# A minibinder against an archaeal metal-binding protein

Our target was a metal-binding protein, or possibly one domain of it, from an Archaeoglobales archaeon. The site was a largely helical surface, rich in leucine and isoleucine and bordered by lysines and loops.

The target sequence: MHKGEIIWLHVILFKIRKMLETCRFTGKYFQLYDKLSVFPSHIHKRKVDHKKAIFILCLGILEVLHEKPMIVTECGSINLSEIIDLSSQVRFI

The starting minibinder, 82 residues long: DDEDEEVRSFIHAFLTMLLKLLKLLKKLGPKGEKVYKKVLKALEEMVKILFEDDDDDEPPKKKIKKAAKKFKKGINEMSKLL

Computed backbone of the complex, before any changes:
């Protein structure tokens, strides 16, 4: 898999993080990711750096959804159709 | 190569399982919350197993299979609440 494809996967997960953040929760769920300081725009960083960031993003997303289970129904900015579209894009990478 | 494909396969599986779980919770509302938290924890367990220490070449196949069974069982439980 090419580095551009790993970065694209990173972008997909980062978009999901941004969608969750519009729901105005406390921002502690992504502290580890922010400390890692590997973002999708860092195209010169290594594939292994982006892979690690991807896993840490997944953990942060799950922590939000665990502690705020009704965010799916109570926060209008959570759009399952958008998540479906992002998931389908993974298939074409 | 195989390690790169592992990341794509992981993200695809992660999003697929997450979408299924969120769709069920949205349909159930508050009555699904208790089972939802158990199912989400099974998904979290799978991610942690894959994230933990790449220095161990030991593939945790049994641990992942156990977590996947918990996820599937929980999805079935949520579906029965509909």

All structures and effects on binding here were computed, so take them as informed guesses rather than measurements.

The binder laid its first two helices across the site. Each candidate was made from the best design so far, which I'll call the reference, and compared with it.

## The hydrophobic middle and its flanks

Under E5→L and L40→F, the interface was predicted to become weaker. Binder E5 had only grazed target M1, and leucine found no lasting partner. On the second helix, F40 touched target L62, L65 and H66, just as leucine had, while neighbouring binder Y36 lost its packing against target L65. The ring may have disturbed its surroundings, but we couldn't separate the mutations.

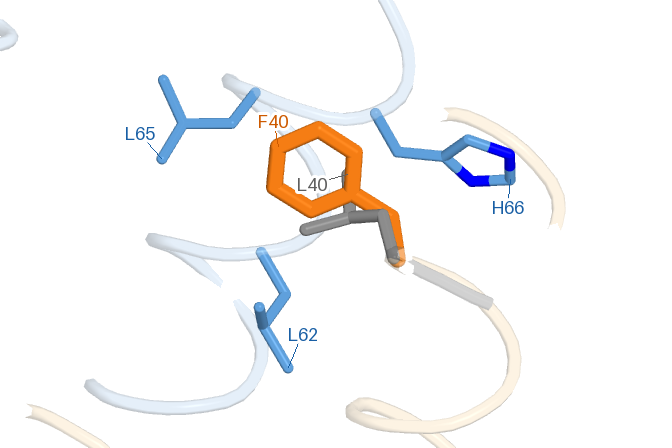
L40→F beside target L62, L65 and H66, with the old side chain gray, the new one orange and target residues blue. Here and below, any dashes link polar atoms that lie close in one sampled model; only those that persist from model to model count as bonds in the text.

With F14→L, predicted binding weakened sharply. The phenylalanine, midway along the binder's first helix, had rested on target C58 and L62. Leucine made no stable contact, presumably because it couldn't reach as far.

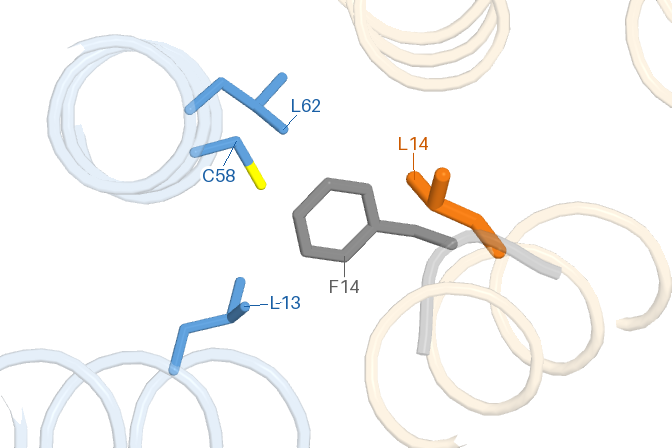
F14→L near target L13, C58 and L62.

Owing to T16→N and L19→V, the modelled complex strengthened. Binder residue 16 merely brushed target S87 before and after, and the smaller V19 kept target I84 but let go of I83. These contacts didn't explain the gain, and neither mutation could be credited alone. Both were carried into the new reference.

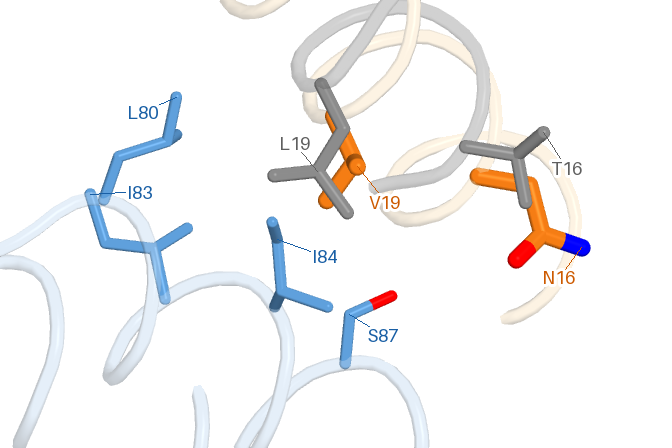
T16→N and L19→V near target I83, I84 and S87.

The binder bearing F14→E fell far short of the reference in the prediction. Phenylalanine had been nestled among target L13, C58 and L62, and with glutamate the binder could no longer be placed reliably. Burying a charge among such nonpolar neighbours was probably too costly.

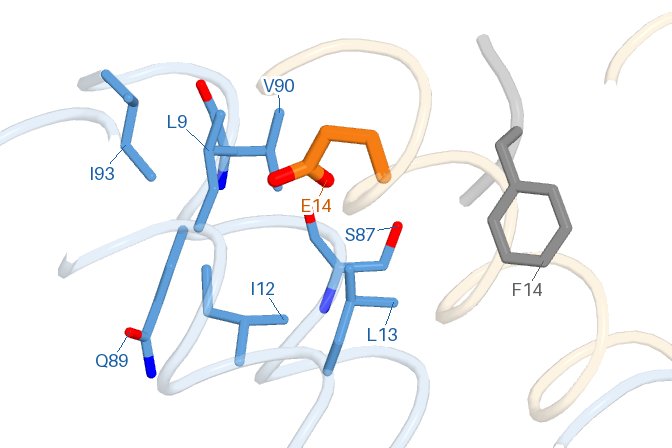
F14→E, laid onto the earlier design's pose, with target residues including L9, I12 and L13.

Under V19→I and L40→F, the computed interface became much weaker. Isoleucine added target I83 to valine's contact with I84, while F40 kept target L65 and H66 but lost L62. Both candidates containing F40 had now fared worse, which made it a suspect, although it was never tested alone.

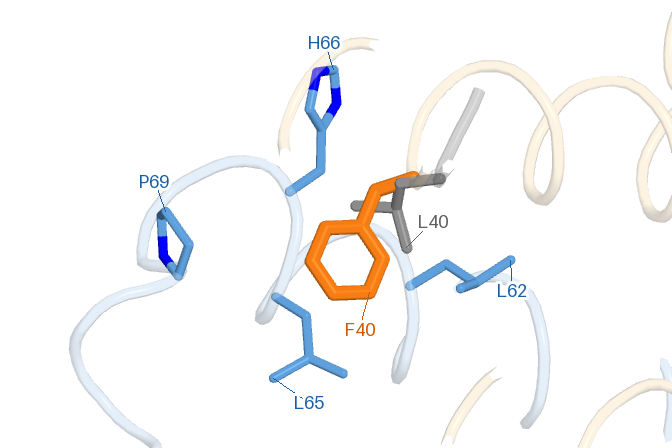
L40→F among target L62, L65, H66 and P69.

## Along the first helix

With R8→K, predicted binding dropped steeply. The binder's arginine had lain against target M1 and formed a salt bridge with target E5. Lysine kept M1 and reached target I93, hydrogen bonding to its backbone, but the salt bridge was gone. The same charge wasn't enough, perhaps because arginine's longer, forked tip suited that glutamate better.

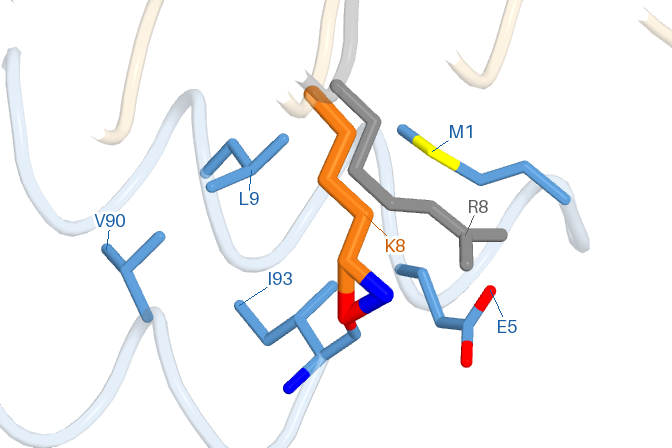
R8→K near target M1, E5 and I93.

Owing to F14→Y, the modelled complex weakened greatly. Tyrosine still touched target C58 and L62, and even hydrogen bonded to the backbone of C58. But it lost target L13, as did binder I11. The pocket seemed to have little tolerance for an added hydroxyl, even one with a partner.

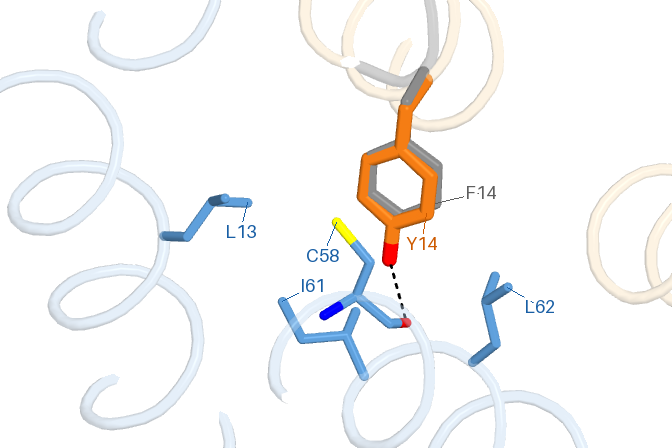
F14→Y among target L13, C58, I61 and L62.

The binder bearing L25→F was predicted to underperform the reference by a wide margin. Near the end of the first helix, leucine had covered P69 and M70 in a target loop. Phenylalanine held only P69, so its bulky ring may have fitted that loop poorly.

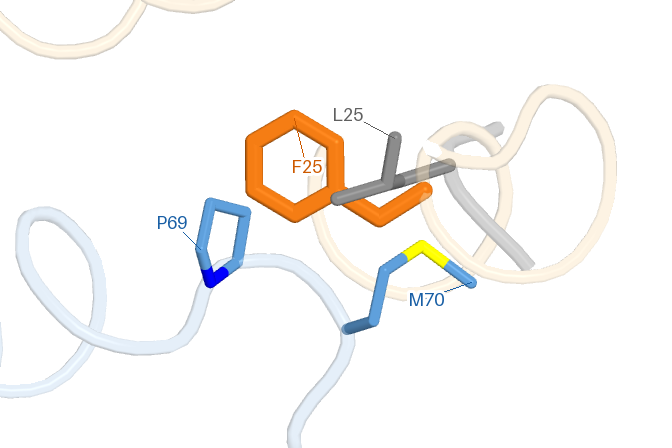
L25→F beside target P69 and M70.

Under R8→T and I11→L, the predicted interface became far weaker, with no dependable binding arrangement. Binder R8 had supplied the salt bridge to target E5, and I11 had sat among target L9, L13 and I54. Threonine cannot make that bridge, and leucine branches differently from isoleucine. Either could have been responsible.

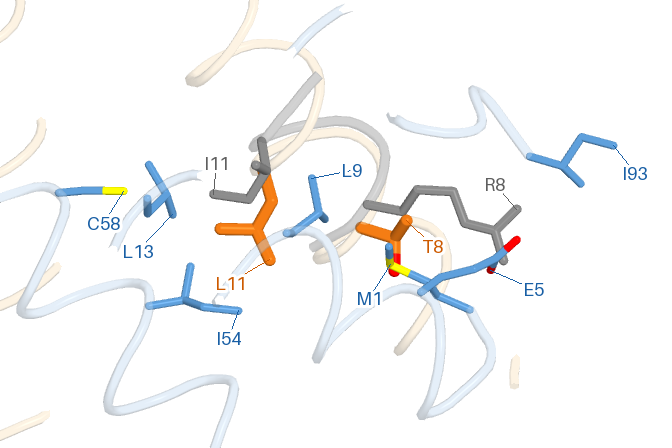
R8→T and I11→L near target E5, L9, L13 and I54.

With F14→Y and L15→A, computed binding weakened substantially. This time tyrosine retained target L13, C58 and L62 and again made its backbone hydrogen bond, though binder I11 still lost L13. Alanine gave up leucine's contact with target S87 and only skimmed I12. Since tyrosine alone had already done badly, we couldn't tell what alanine cost.

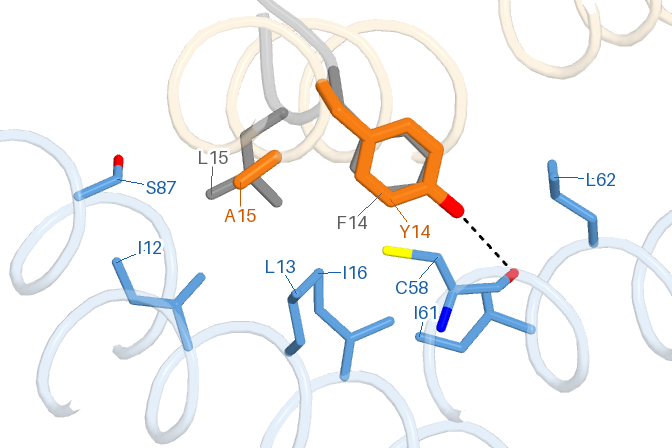
F14→Y and L15→A near target I12, L13, C58, L62 and S87.

Owing to F10→M, the complex weakened considerably in the model. Both binder side chains leaned on target F55, so the contacts alone didn't account for it. Possibly a flat ring suited that aromatic neighbour better than flexible methionine.

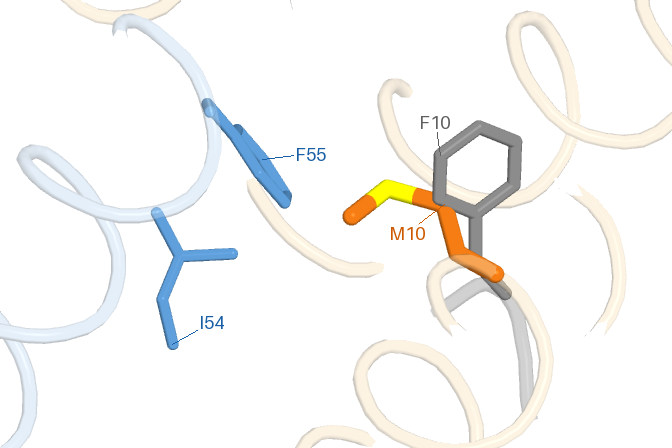
F10→M beside target I54 and F55.

## The loop around target P69

The binder bearing L25→H was predicted to outperform the reference. Histidine traded leucine's packing on target P69 and M70 for a hydrogen bond to the P69 backbone, and binder K37 gained contact with that proline. Phenylalanine could offer no such bond, so a polar partner seemed to suit this loop better than hydrophobic bulk. H25 joined N16 and V19 in the new reference.

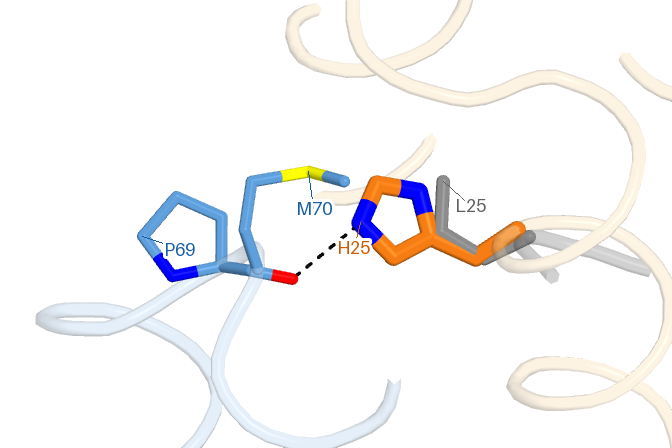
L25→H beside target P69 and M70.

## Across both binder helices

Under L18→F and V47→G, the modelled interface became much weaker. Binder L18 had touched target L65, whereas phenylalanine also reached I16, L20, I61 and I83. On the second helix, glycine abandoned valine's hold on target C58 and L59. The binder shifted, and H25 lost its hydrogen bond. The larger ring, the missing side chain or glycine's tendency to loosen helices could each have contributed.

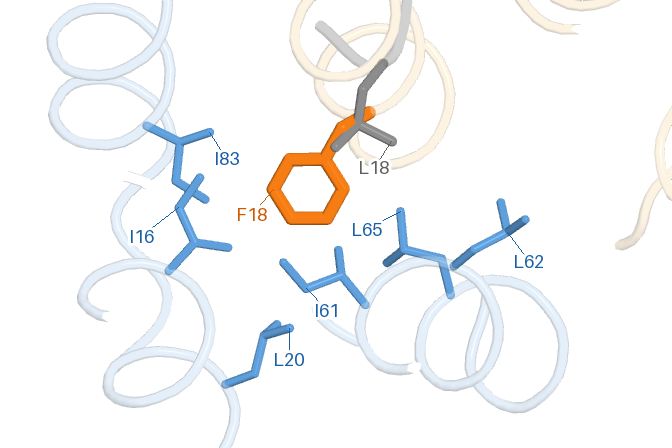
L18→F among target I16, L20, I61, L65 and I83.

With L15→V, predicted binding held about steady. Valine kept leucine's contact with target S87 and added V90, while binder H12 gained a hydrogen bond to the V90 backbone. The position apparently accepted a smaller hydrophobic side chain, but without a clear benefit, so the reference kept leucine.

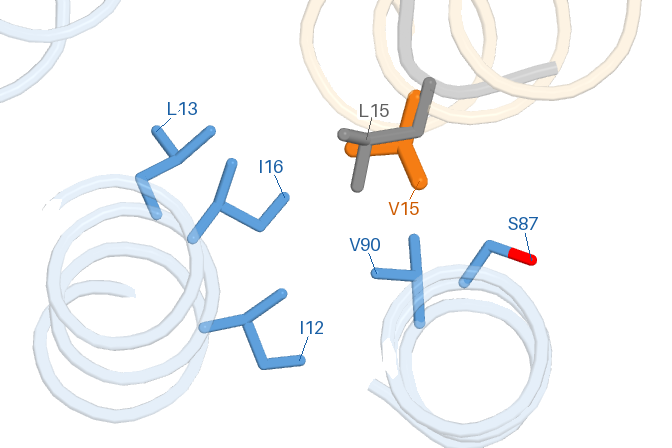
L15→V near target S87 and V90.

Owing to L40→W and L43→H, the computed complex weakened severely. Tryptophan moved from leucine's partners, target L65 and H66, to L59 and E63. Histidine left target L62 for C58 and L59, hydrogen bonding to the backbone at F55 and L59. The whole binder settled differently, losing the hydrogen bonds from N16 to target S87 and from H25 to target P69. Added bulk and polarity together may have been too much for this hydrophobic face.

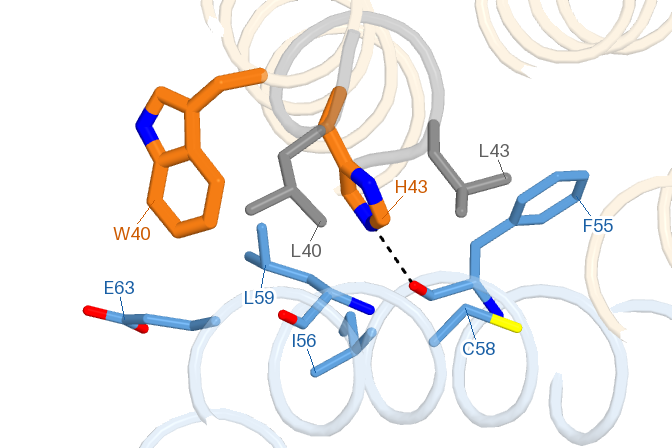
L40→W and L43→H, with the old binder laid onto the new pose, near target F55, C58, L59 and E63.

The binder bearing V19→S and K26→Y underperformed the reference in the prediction. Serine gave up valine's packing on target I83 and I84 and hydrogen bonded to S87, while binder N16 lost its own bond to that residue. Tyrosine kept lysine's contact with target T73 and added L80. Uncovering the isoleucines was a plausible cost, although the mutations were never separated.

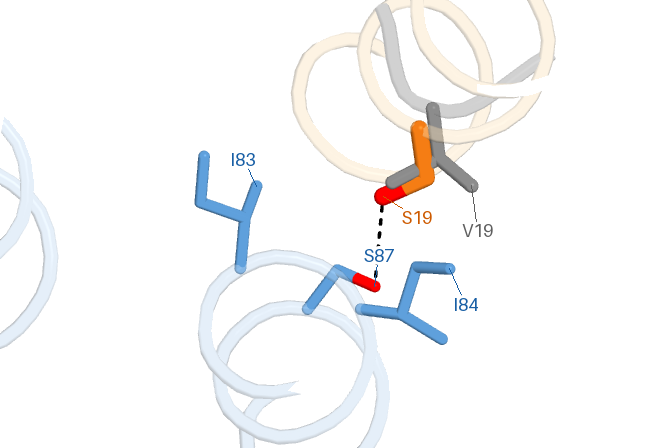
V19→S near target I83, I84 and S87.

## What this target wants

The best design carried T16→N, L19→V and L25→H. It was predicted to bind better than the start, with a confidently modelled interface.

Its sequence: DDEDEEVRSFIHAFLNMLVKLLKLHKKLGPKGEKVYKKVLKALEEMVKILFEDDDDDEPPKKKIKKAAKKFKKGINEMSKLL

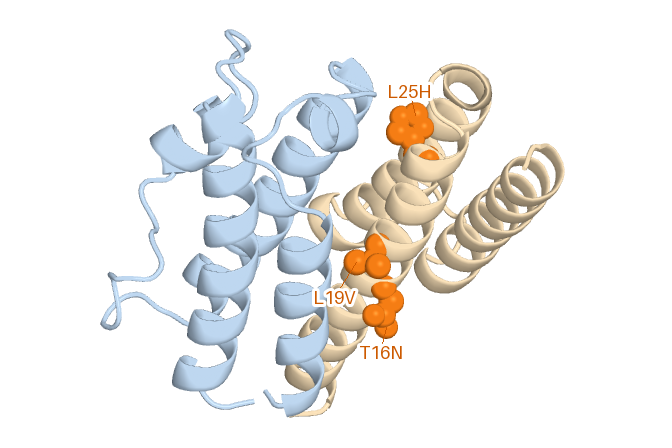
The final complex, with the target pale blue, the binder pale orange and side chains that differ from the start as orange spheres.

So what did the predictions favor? In the middle, they favored closely fitted hydrophobic side chains. Binder F14 against target C58 and L62 was the clearest case, since smaller, charged and hydroxyl-bearing replacements all fared far worse. Binder F10 was preferred to methionine beside target F55, while position 15 accepted leucine or valine. Binder I11, L18, V19, L40, L43 and V47 continued this surface, although the evidence for them came from paired mutations. Binder L22, Y36, L50 and F51 also packed against the target but went untested.

At the edges, the predictions favored particular polar groups: binder R8 facing target E5, and H25 bonding to the target P69 backbone. Binder N16 ended up bonded to target S87, and the untested D4 paired with target K47 and K51.

They argued against polarity at binder position 14, phenylalanine at 25 and, less certainly, large rings at 40. Above all, an extra contact or hydrogen bond was no guarantee of better predicted binding, and these models tended to favor preserving the fit already there.